The target is the adhesin biosynthesis transcription regulatory protein.

Target sequence: MNYLVQGNESAARLELLLKLTKIESEDIKAALHDHLVRGFKASHAAHINNVQQQNFVRAYKKLNSIAQIVEQIKELDWAHFKKQI

Starting nanobody (VHH), numbered sequentially along the chain: EVQLVESGGGVVQPGGSLRLSCAASGFTISSYTMYWYRQAAGIERELIARIRPDGRTGYVDSVKGRFTISRDNSENTMYLQMNSLRAEDTGLYYCAKETLDELEPGIIYIWGQGTLVTVSS

All structures and binding effects described here are computed, and none is measured.

## Variant 1

The binder receives p.Arg52Lys in CDR2 and p.Leu103Asn in CDR3. The starting design, the first incumbent, cannot be placed reliably on the target, so neither old residue has assignable contacts. Predicted affinity is lower than the incumbent's. The variant's placement is also uncertain, leaving no structural explanation, and both edits are dropped.

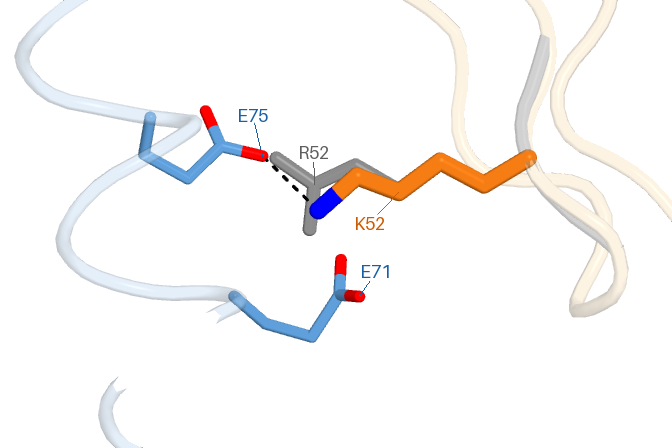
Binder edit p.Arg52Lys, with the old binder overlaid on the new pose, shows the old side chain in gray, the new one in orange and target Glu71 and Glu75 in blue. Each close-up shows one of several predicted models, with close polar atoms joined by dashes; the description keeps to bonds found in a majority of the models.

## Variant 2

In CDR3, p.Tyr109Trp enlarges an aromatic binder residue whose partners are unknown. After this edit, the binder is expected to bind more loosely. No dependable pose emerges to show why, and Tyr109 stays.

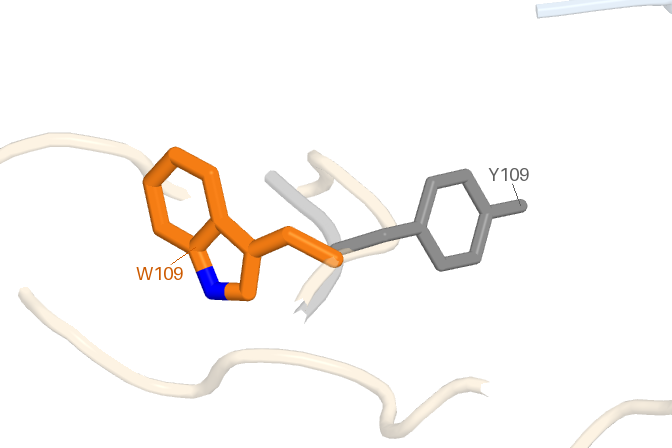
Binder edit p.Tyr109Trp is shown with the old binder overlaid on the new pose and no target residue near enough to draw.

## Variant 3

The edit p.Tyr59Thr trades a CDR2 ring, again without assignable contacts, for a small, branched side chain. Modelled affinity declines from that of the incumbent. The binding mode remains unresolved, so the cause is unclear, and the edit is discarded.

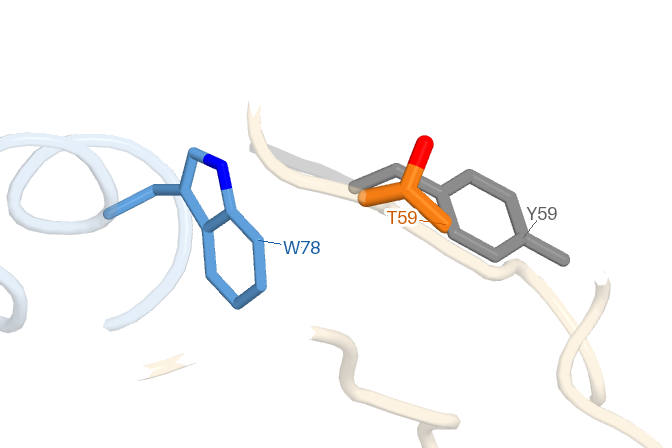
Binder edit p.Tyr59Thr is shown near target Trp78, with the old binder overlaid on the new pose.

## Variant 4

In CDR1, p.Tyr35Thr makes the same exchange at another tyrosine with no established partner. According to the prediction, this variant binds worse than the incumbent. The ring may supply useful packing surface, although neither pose is reliable enough to confirm this. Tyr35 is retained.

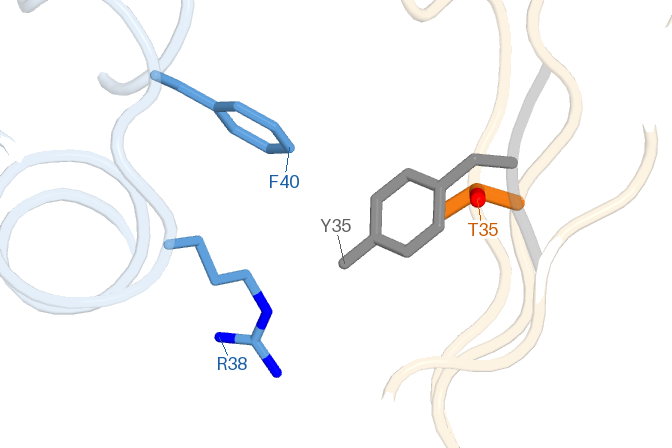
Binder edit p.Tyr35Thr is shown with target Arg38 and Phe40.

## Variant 5

Two CDR3 edits come together: p.Glu104Arg reverses a charge and p.Tyr109Phe removes a hydroxyl. The contacts of both old residues are undetermined. The pair boosts predicted affinity, and this variant becomes the incumbent.

The binder now adopts a credible pose, in which Arg104 grazes target Glu9 and Ser10 while Phe109 makes no lasting target contact. Removing a negative charge near target Glu9 may help, but the effects of the two edits cannot be separated.

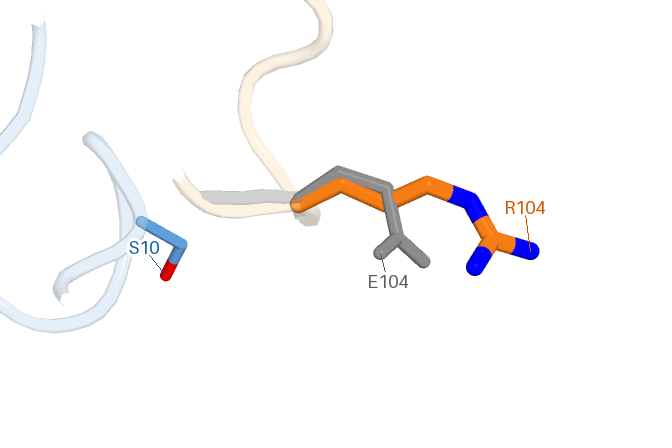
Binder edit p.Glu104Arg is shown with target Ser10.

## Variant 6

In CDR1, p.Thr33Tyr replaces a short residue that has no consistent contact with the target. The variant is predicted to bind far better and becomes the incumbent. Tyr33 packs against target Arg38, so the gain plausibly comes from reaching a side chain that threonine did not engage. Aromatic rings sit well against arginine, though this result does not show that a ring is required.

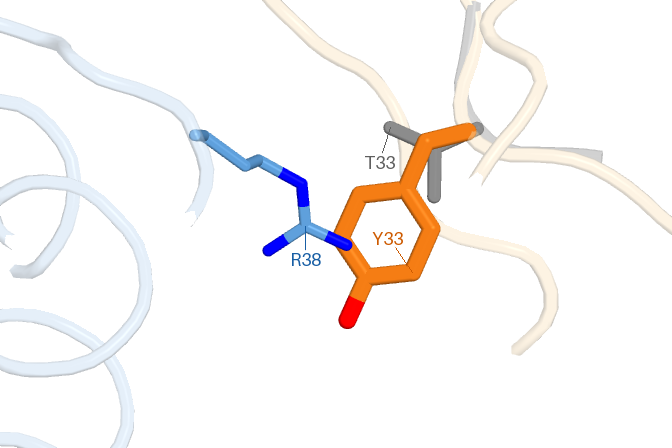
Binder edit p.Thr33Tyr is shown with target Arg38.

## Variant 7

This variant combines p.Tyr59Glu in CDR2 with p.Ile107Leu in CDR3. Tyr59 lightly contacts target His47 and Ile48, and Ile107 rests against target Arg38. Computed affinity is far lower than the incumbent's, and neither edit is kept.

Both new residues keep the old partners. Elsewhere, binder Glu98 gains packing against target Arg38, while binder framework Leu47 loses its packing against target Ile48. A charge beside the hydrophobic Ile48 may be unfavorable, but the altered branching at position 107 could also contribute.

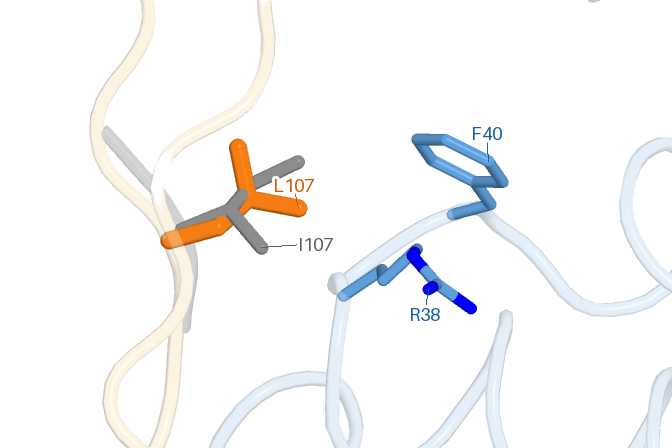
Binder edit p.Ile107Leu is shown with target Arg38 and Phe40.

## Variant 8

The edits p.Leu103Val and p.Arg104Gly shorten adjacent CDR3 residues. Leu103 brushes target Ser10 and Ala12, and Arg104 brushes target Glu9 and Ser10. After these edits, the binder is expected to bind much more loosely, so the incumbent stands.

Val103 makes a backbone hydrogen bond to target Ser10, and Gly104 keeps the faint contacts of its predecessor. Binder Gly106 switches its backbone hydrogen bond from target Val37 to Glu9, suggesting that one or both edits seat the loop less favorably.

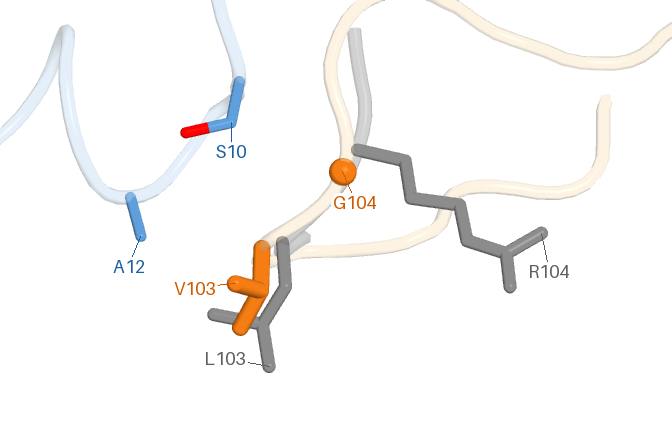
Binder edits p.Leu103Val and p.Arg104Gly are shown with target Ser10 and Ala12.

## Variant 9

In CDR3, p.Pro105Glu replaces a proline that lies against target Asn8 and Glu9. Modelled affinity declines, and the edit is dropped.

Glu105 finds no stable partner. Backbone hydrogen bonds disappear on either side, from binder Glu102 to target Ala11 and Ala12 and from binder Gly106 to target Val37. Proline's constrained backbone probably holds the loop in the shape these bonds need.

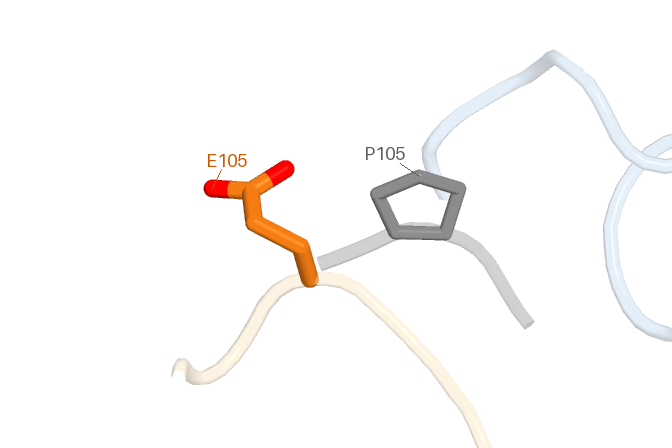
Binder edit p.Pro105Glu is shown with the old binder overlaid on the new pose and no target residue near enough to draw.

## Variant 10

The edit p.Tyr33Asn puts a small amide in place of the CDR1 ring that packs against target Arg38. According to the prediction, the variant binds about as well as the incumbent, which keeps its place.

Asn33 only skims target Arg38, but binder Arg52 gains a hydrogen bond to target Asn49. That bond may offset the reduced packing.

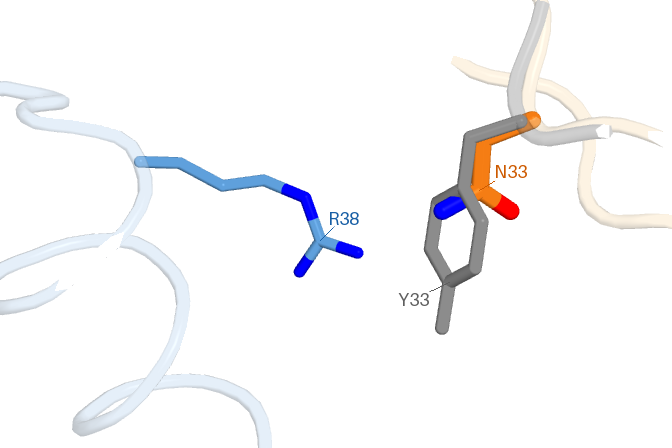
Binder edit p.Tyr33Asn is shown with target Arg38.

## Variant 11

Here p.Tyr33Trp in CDR1 accompanies p.Gly106Ile in CDR3. Tyr33 lies against target Arg38, and Gly106 shares a backbone hydrogen bond with target Val37. The pair severely compromises predicted affinity and is rejected.

Trp33 still meets Arg38, but the pose shifts and Ile106 has no steady contact. Binder Glu102 loses its backbone bonds to target Ala11 and Ala12, and binder Pro105 no longer packs against target Asn8. A branched residue may not fit where glycine approaches the target, although the tryptophan could also be responsible.

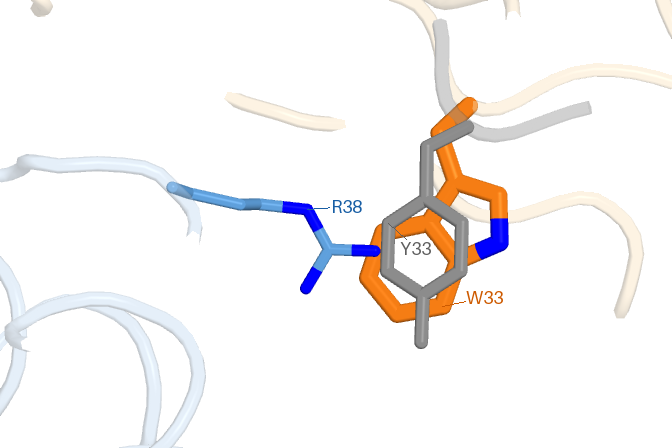
Binder edit p.Tyr33Trp is shown with target Arg38.

## Variant 12

The edits p.Gly58Leu in CDR2 and p.Leu103Tyr in CDR3 both add bulk. Gly58 has marginal contact with target Ile48, as Leu103 does with target Ser10 and Ala12. The variant is predicted to bind far worse and is set aside.

Leu58 now packs against target Ile48, and Tyr103 against target Ala12. However, binder Leu47 and Arg50 lose their packing on Ile48, and binder Tyr35 loses its packing on target Phe40. The new contacts appear to displace more valuable ones, with neither edit isolated as the cause.

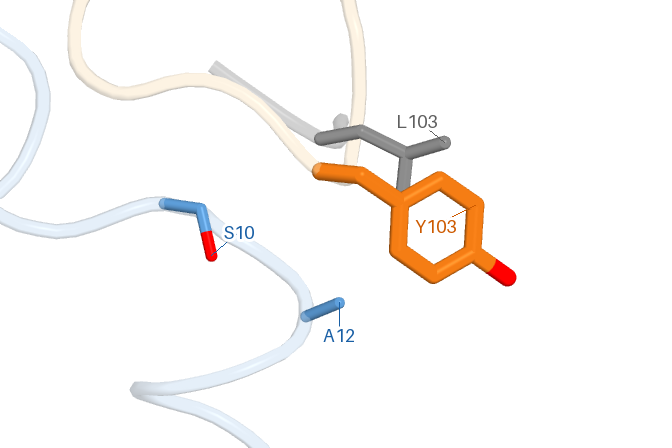
Binder edit p.Leu103Tyr is shown with target Ser10 and Ala12.

## Variant 13

This variant pairs p.Tyr59Thr in CDR2 with p.Ile107Gln in CDR3. The tyrosine grazes target His47 and Ile48, and the isoleucine packs against target Arg38. Computed affinity is lower than the incumbent's, and both edits are dropped.

Thr59 keeps the light contacts, Gln107 lies against target Arg38 and Phe40, and binder Glu98 adds packing on Arg38. Binder framework Lys64, however, loses its hydrogen bond to the backbone of target His47. That loss, or the cost of partly burying a polar amide, may outweigh the added packing.

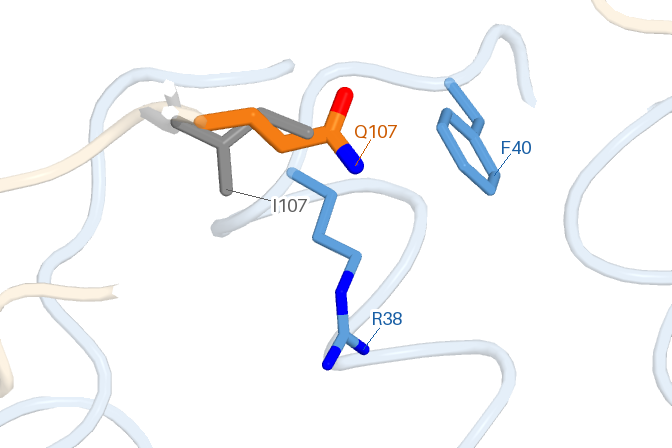
Binder edit p.Ile107Gln is shown with target Arg38 and Phe40.

## Variant 14

The edits are p.Arg50Trp in CDR2 and p.Leu100Ile in CDR3. Arg50 forms a salt bridge with target Asp34, packs against Ile48 and hydrogen-bonds to Asn49, while lying near the like charge of target Arg38. Leu100 lightly touches target Ala11, His33 and Val37. After these edits, the binder is expected to bind far more loosely, and the incumbent is unchanged.

No reliable pose remains. Tryptophan cannot reproduce the salt bridge, which makes it the likelier cause, but it is not tested alone.

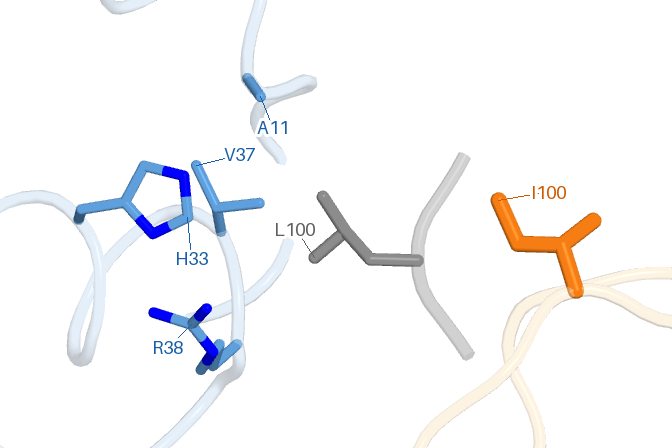
Binder edit p.Leu100Ile is overlaid on the earlier pose with target Ala11, His33, Val37 and Arg38.

## Variant 15

The edit p.Tyr33Trp now appears alone, enlarging the CDR1 ring that rests on target Arg38. Modelled affinity declines sharply, and Tyr33 stays.

Trp33 still packs against Arg38, and binder Glu102 gains packing on target Ala11. Yet binder Leu47 loses target Ile48, and the backbone bond of binder Gly106 moves from target Val37 to Glu9. Because tyrosine and asparagine are both accommodated, the indole is probably too large to leave the surrounding interface undisturbed.

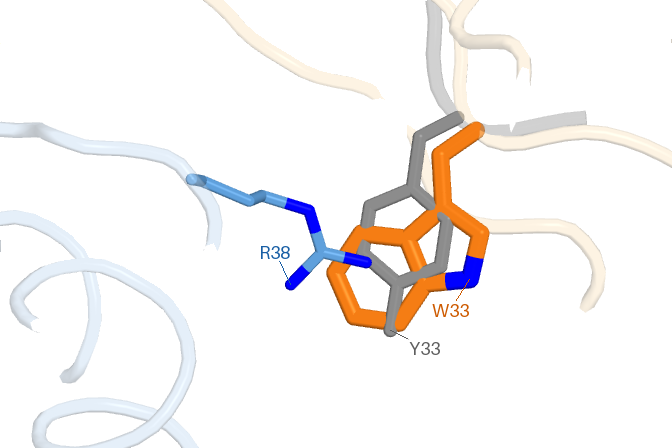
Binder edit p.Tyr33Trp is shown beside target Arg38.

## Variant 16

In this variant, p.Tyr59Phe removes a CDR2 hydroxyl and p.Glu98Ala removes a CDR3 carboxylate. Tyr59 skims target His47 and Ile48, whereas Glu98 forms a salt bridge with target Arg38. According to the prediction, the variant binds far worse than the incumbent, and it is discarded.

The binder can no longer be placed with confidence. Losing the acidic partner of target Arg38 is a plausible reason, especially with binder Arg50 close by, though an effect of Phe59 cannot be excluded.

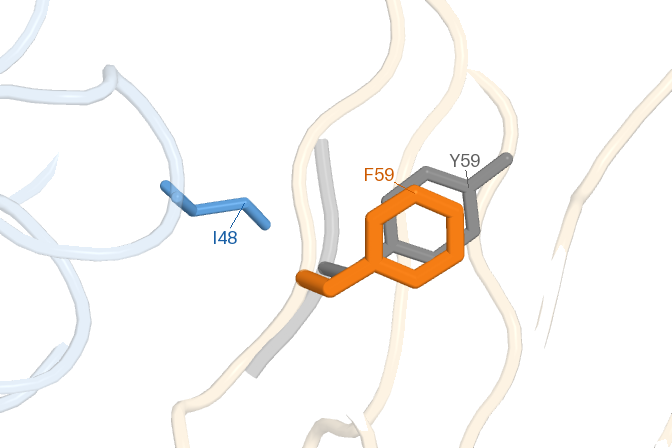
Binder edit p.Tyr59Phe is shown with target Ile48.

## Variant 17

Both p.Glu102Tyr and p.Ile107Val lie in CDR3. Glu102 hydrogen-bonds through its backbone to the backbone of target Ala11 and Ala12, and Ile107 packs against target Arg38. The pair boosts predicted affinity, and the variant becomes the incumbent.

Tyr102 preserves the backbone bonds, packs against both alanines and hydrogen-bonds to target Glu15. Val107 stays against target Arg38, joined by binder Leu100. Tyrosine probably suits this patch because its ring covers small nonpolar residues and its hydroxyl can pair with an acid that glutamate would repel. The valine may share the credit.

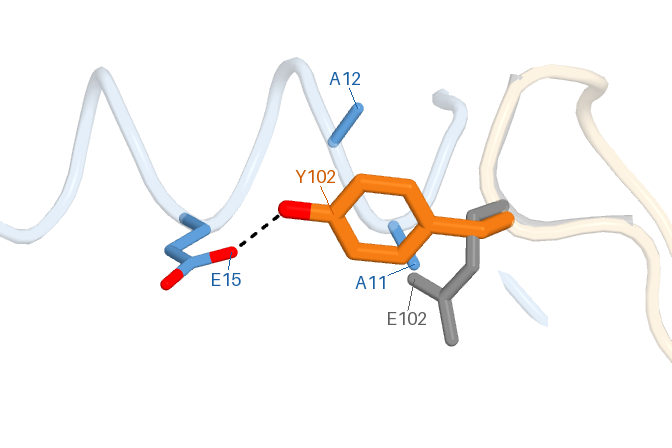
Binder edit p.Glu102Tyr is shown with target Ala11, Ala12 and Glu15.

## Variant 18

CDR3 receives p.Glu98Trp and p.Leu103Met. Glu98 is the salt-bridge partner of target Arg38, and Leu103 brushes target Ser10 and Ala12. The variant is predicted to bind far worse, and neither edit is kept.

No trustworthy pose is found, as in the variant carrying p.Glu98Ala. The shared loss of the salt bridge suggests a common cause, although each variant includes a second edit.

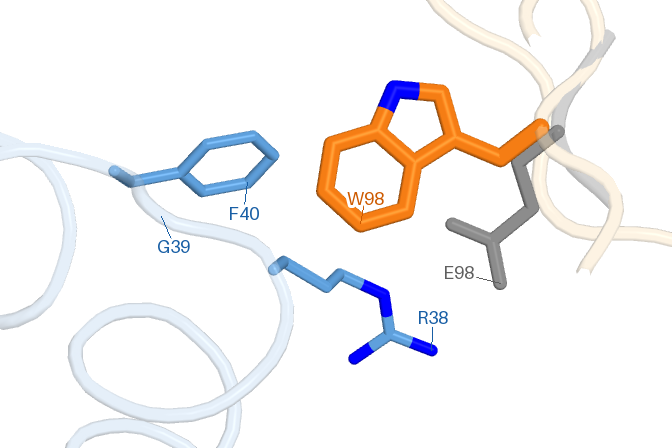
Binder edit p.Glu98Trp is overlaid on the earlier pose with target Arg38, Gly39 and Phe40.

## Variant 19

In CDR2, p.Gly58Arg adds a long, charged side chain where glycine just reaches target Ile48. Computed affinity is far lower than the incumbent's, and Gly58 is retained.

The pose becomes uncertain, so new contacts cannot be assigned. Together with the variant carrying p.Gly58Leu, this suggests that there is little room for a large side chain here.

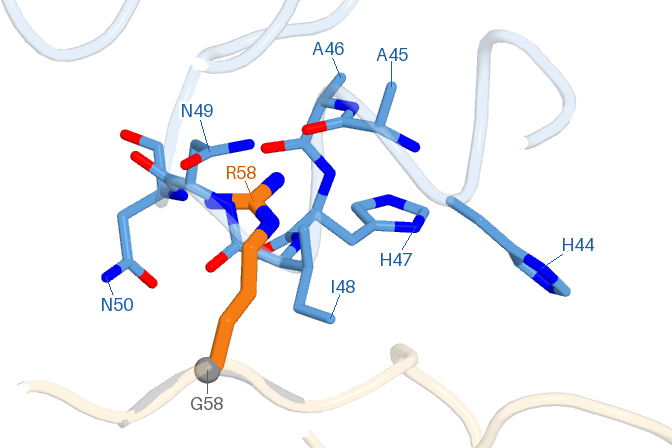
Binder edit p.Gly58Arg is overlaid on the earlier pose with target residues His44 through Asn50.

## Resulting design

The best design overall is variant 17, which carries p.Thr33Tyr, p.Glu102Tyr, p.Glu104Arg, p.Ile107Val and p.Tyr109Phe. It is predicted to bind far better than the start, and its interface is modelled with confidence.

Final sequence: EVQLVESGGGVVQPGGSLRLSCAASGFTISSYYMYWYRQAAGIERELIARIRPDGRTGYVDSVKGRFTISRDNSENTMYLQMNSLRAEDTGLYYCAKETLDYLRPGVIFIWGQGTLVTVSS

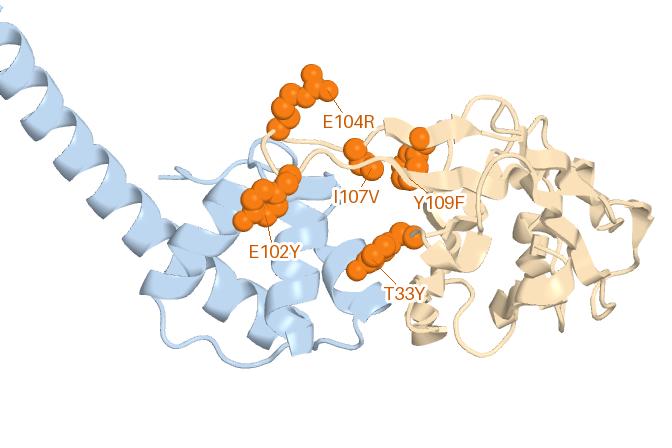
The whole final complex is shown with the target in pale blue, the binder in pale orange and the side chains that differ from the start as orange spheres.

The predictions favor a binder that surrounds target Arg38. Binder Glu98 supplies an acidic partner, Tyr35 a hydrogen bond, and Tyr33, Leu100 and Val107 the packing. Asparagine serves about as well as tyrosine at position 33, whereas threonine and tryptophan fare far worse.

They also favor a CDR3 whose backbone pairs with the target's, through Tyr102 at target Ala11 and Ala12 and Gly106 at target Val37. Between them, the rigid Pro105 rests on target Asn8 and Glu9, while the Tyr102 hydroxyl reaches target Glu15.

Beyond that loop, the basic binder residues Arg50 and Arg56 pair with target Asp34 and Asp27, respectively. Binder Tyr35 and Leu47 offer nonpolar surface to target Phe40, and Leu47 also covers target Ile48. In the framework, Val60 and Asp61 pack against target His44 and His47, respectively, and Lys64 hydrogen-bonds to target His47 and Asn50. The roles of Arg56 and the framework residues rest on modelled contacts, since none is edited.

The predictions disfavor bulk at binder position 58, tryptophan at 33 and glutamate in place of Pro105. With the caution due to paired edits, they also disfavor replacing binder Arg50, Glu98 or Gly106, and no variant altering Tyr59 or Leu103 improves on its incumbent. Added contacts are favored only where the existing salt bridges, backbone bonds and packing around target Ile48 survive.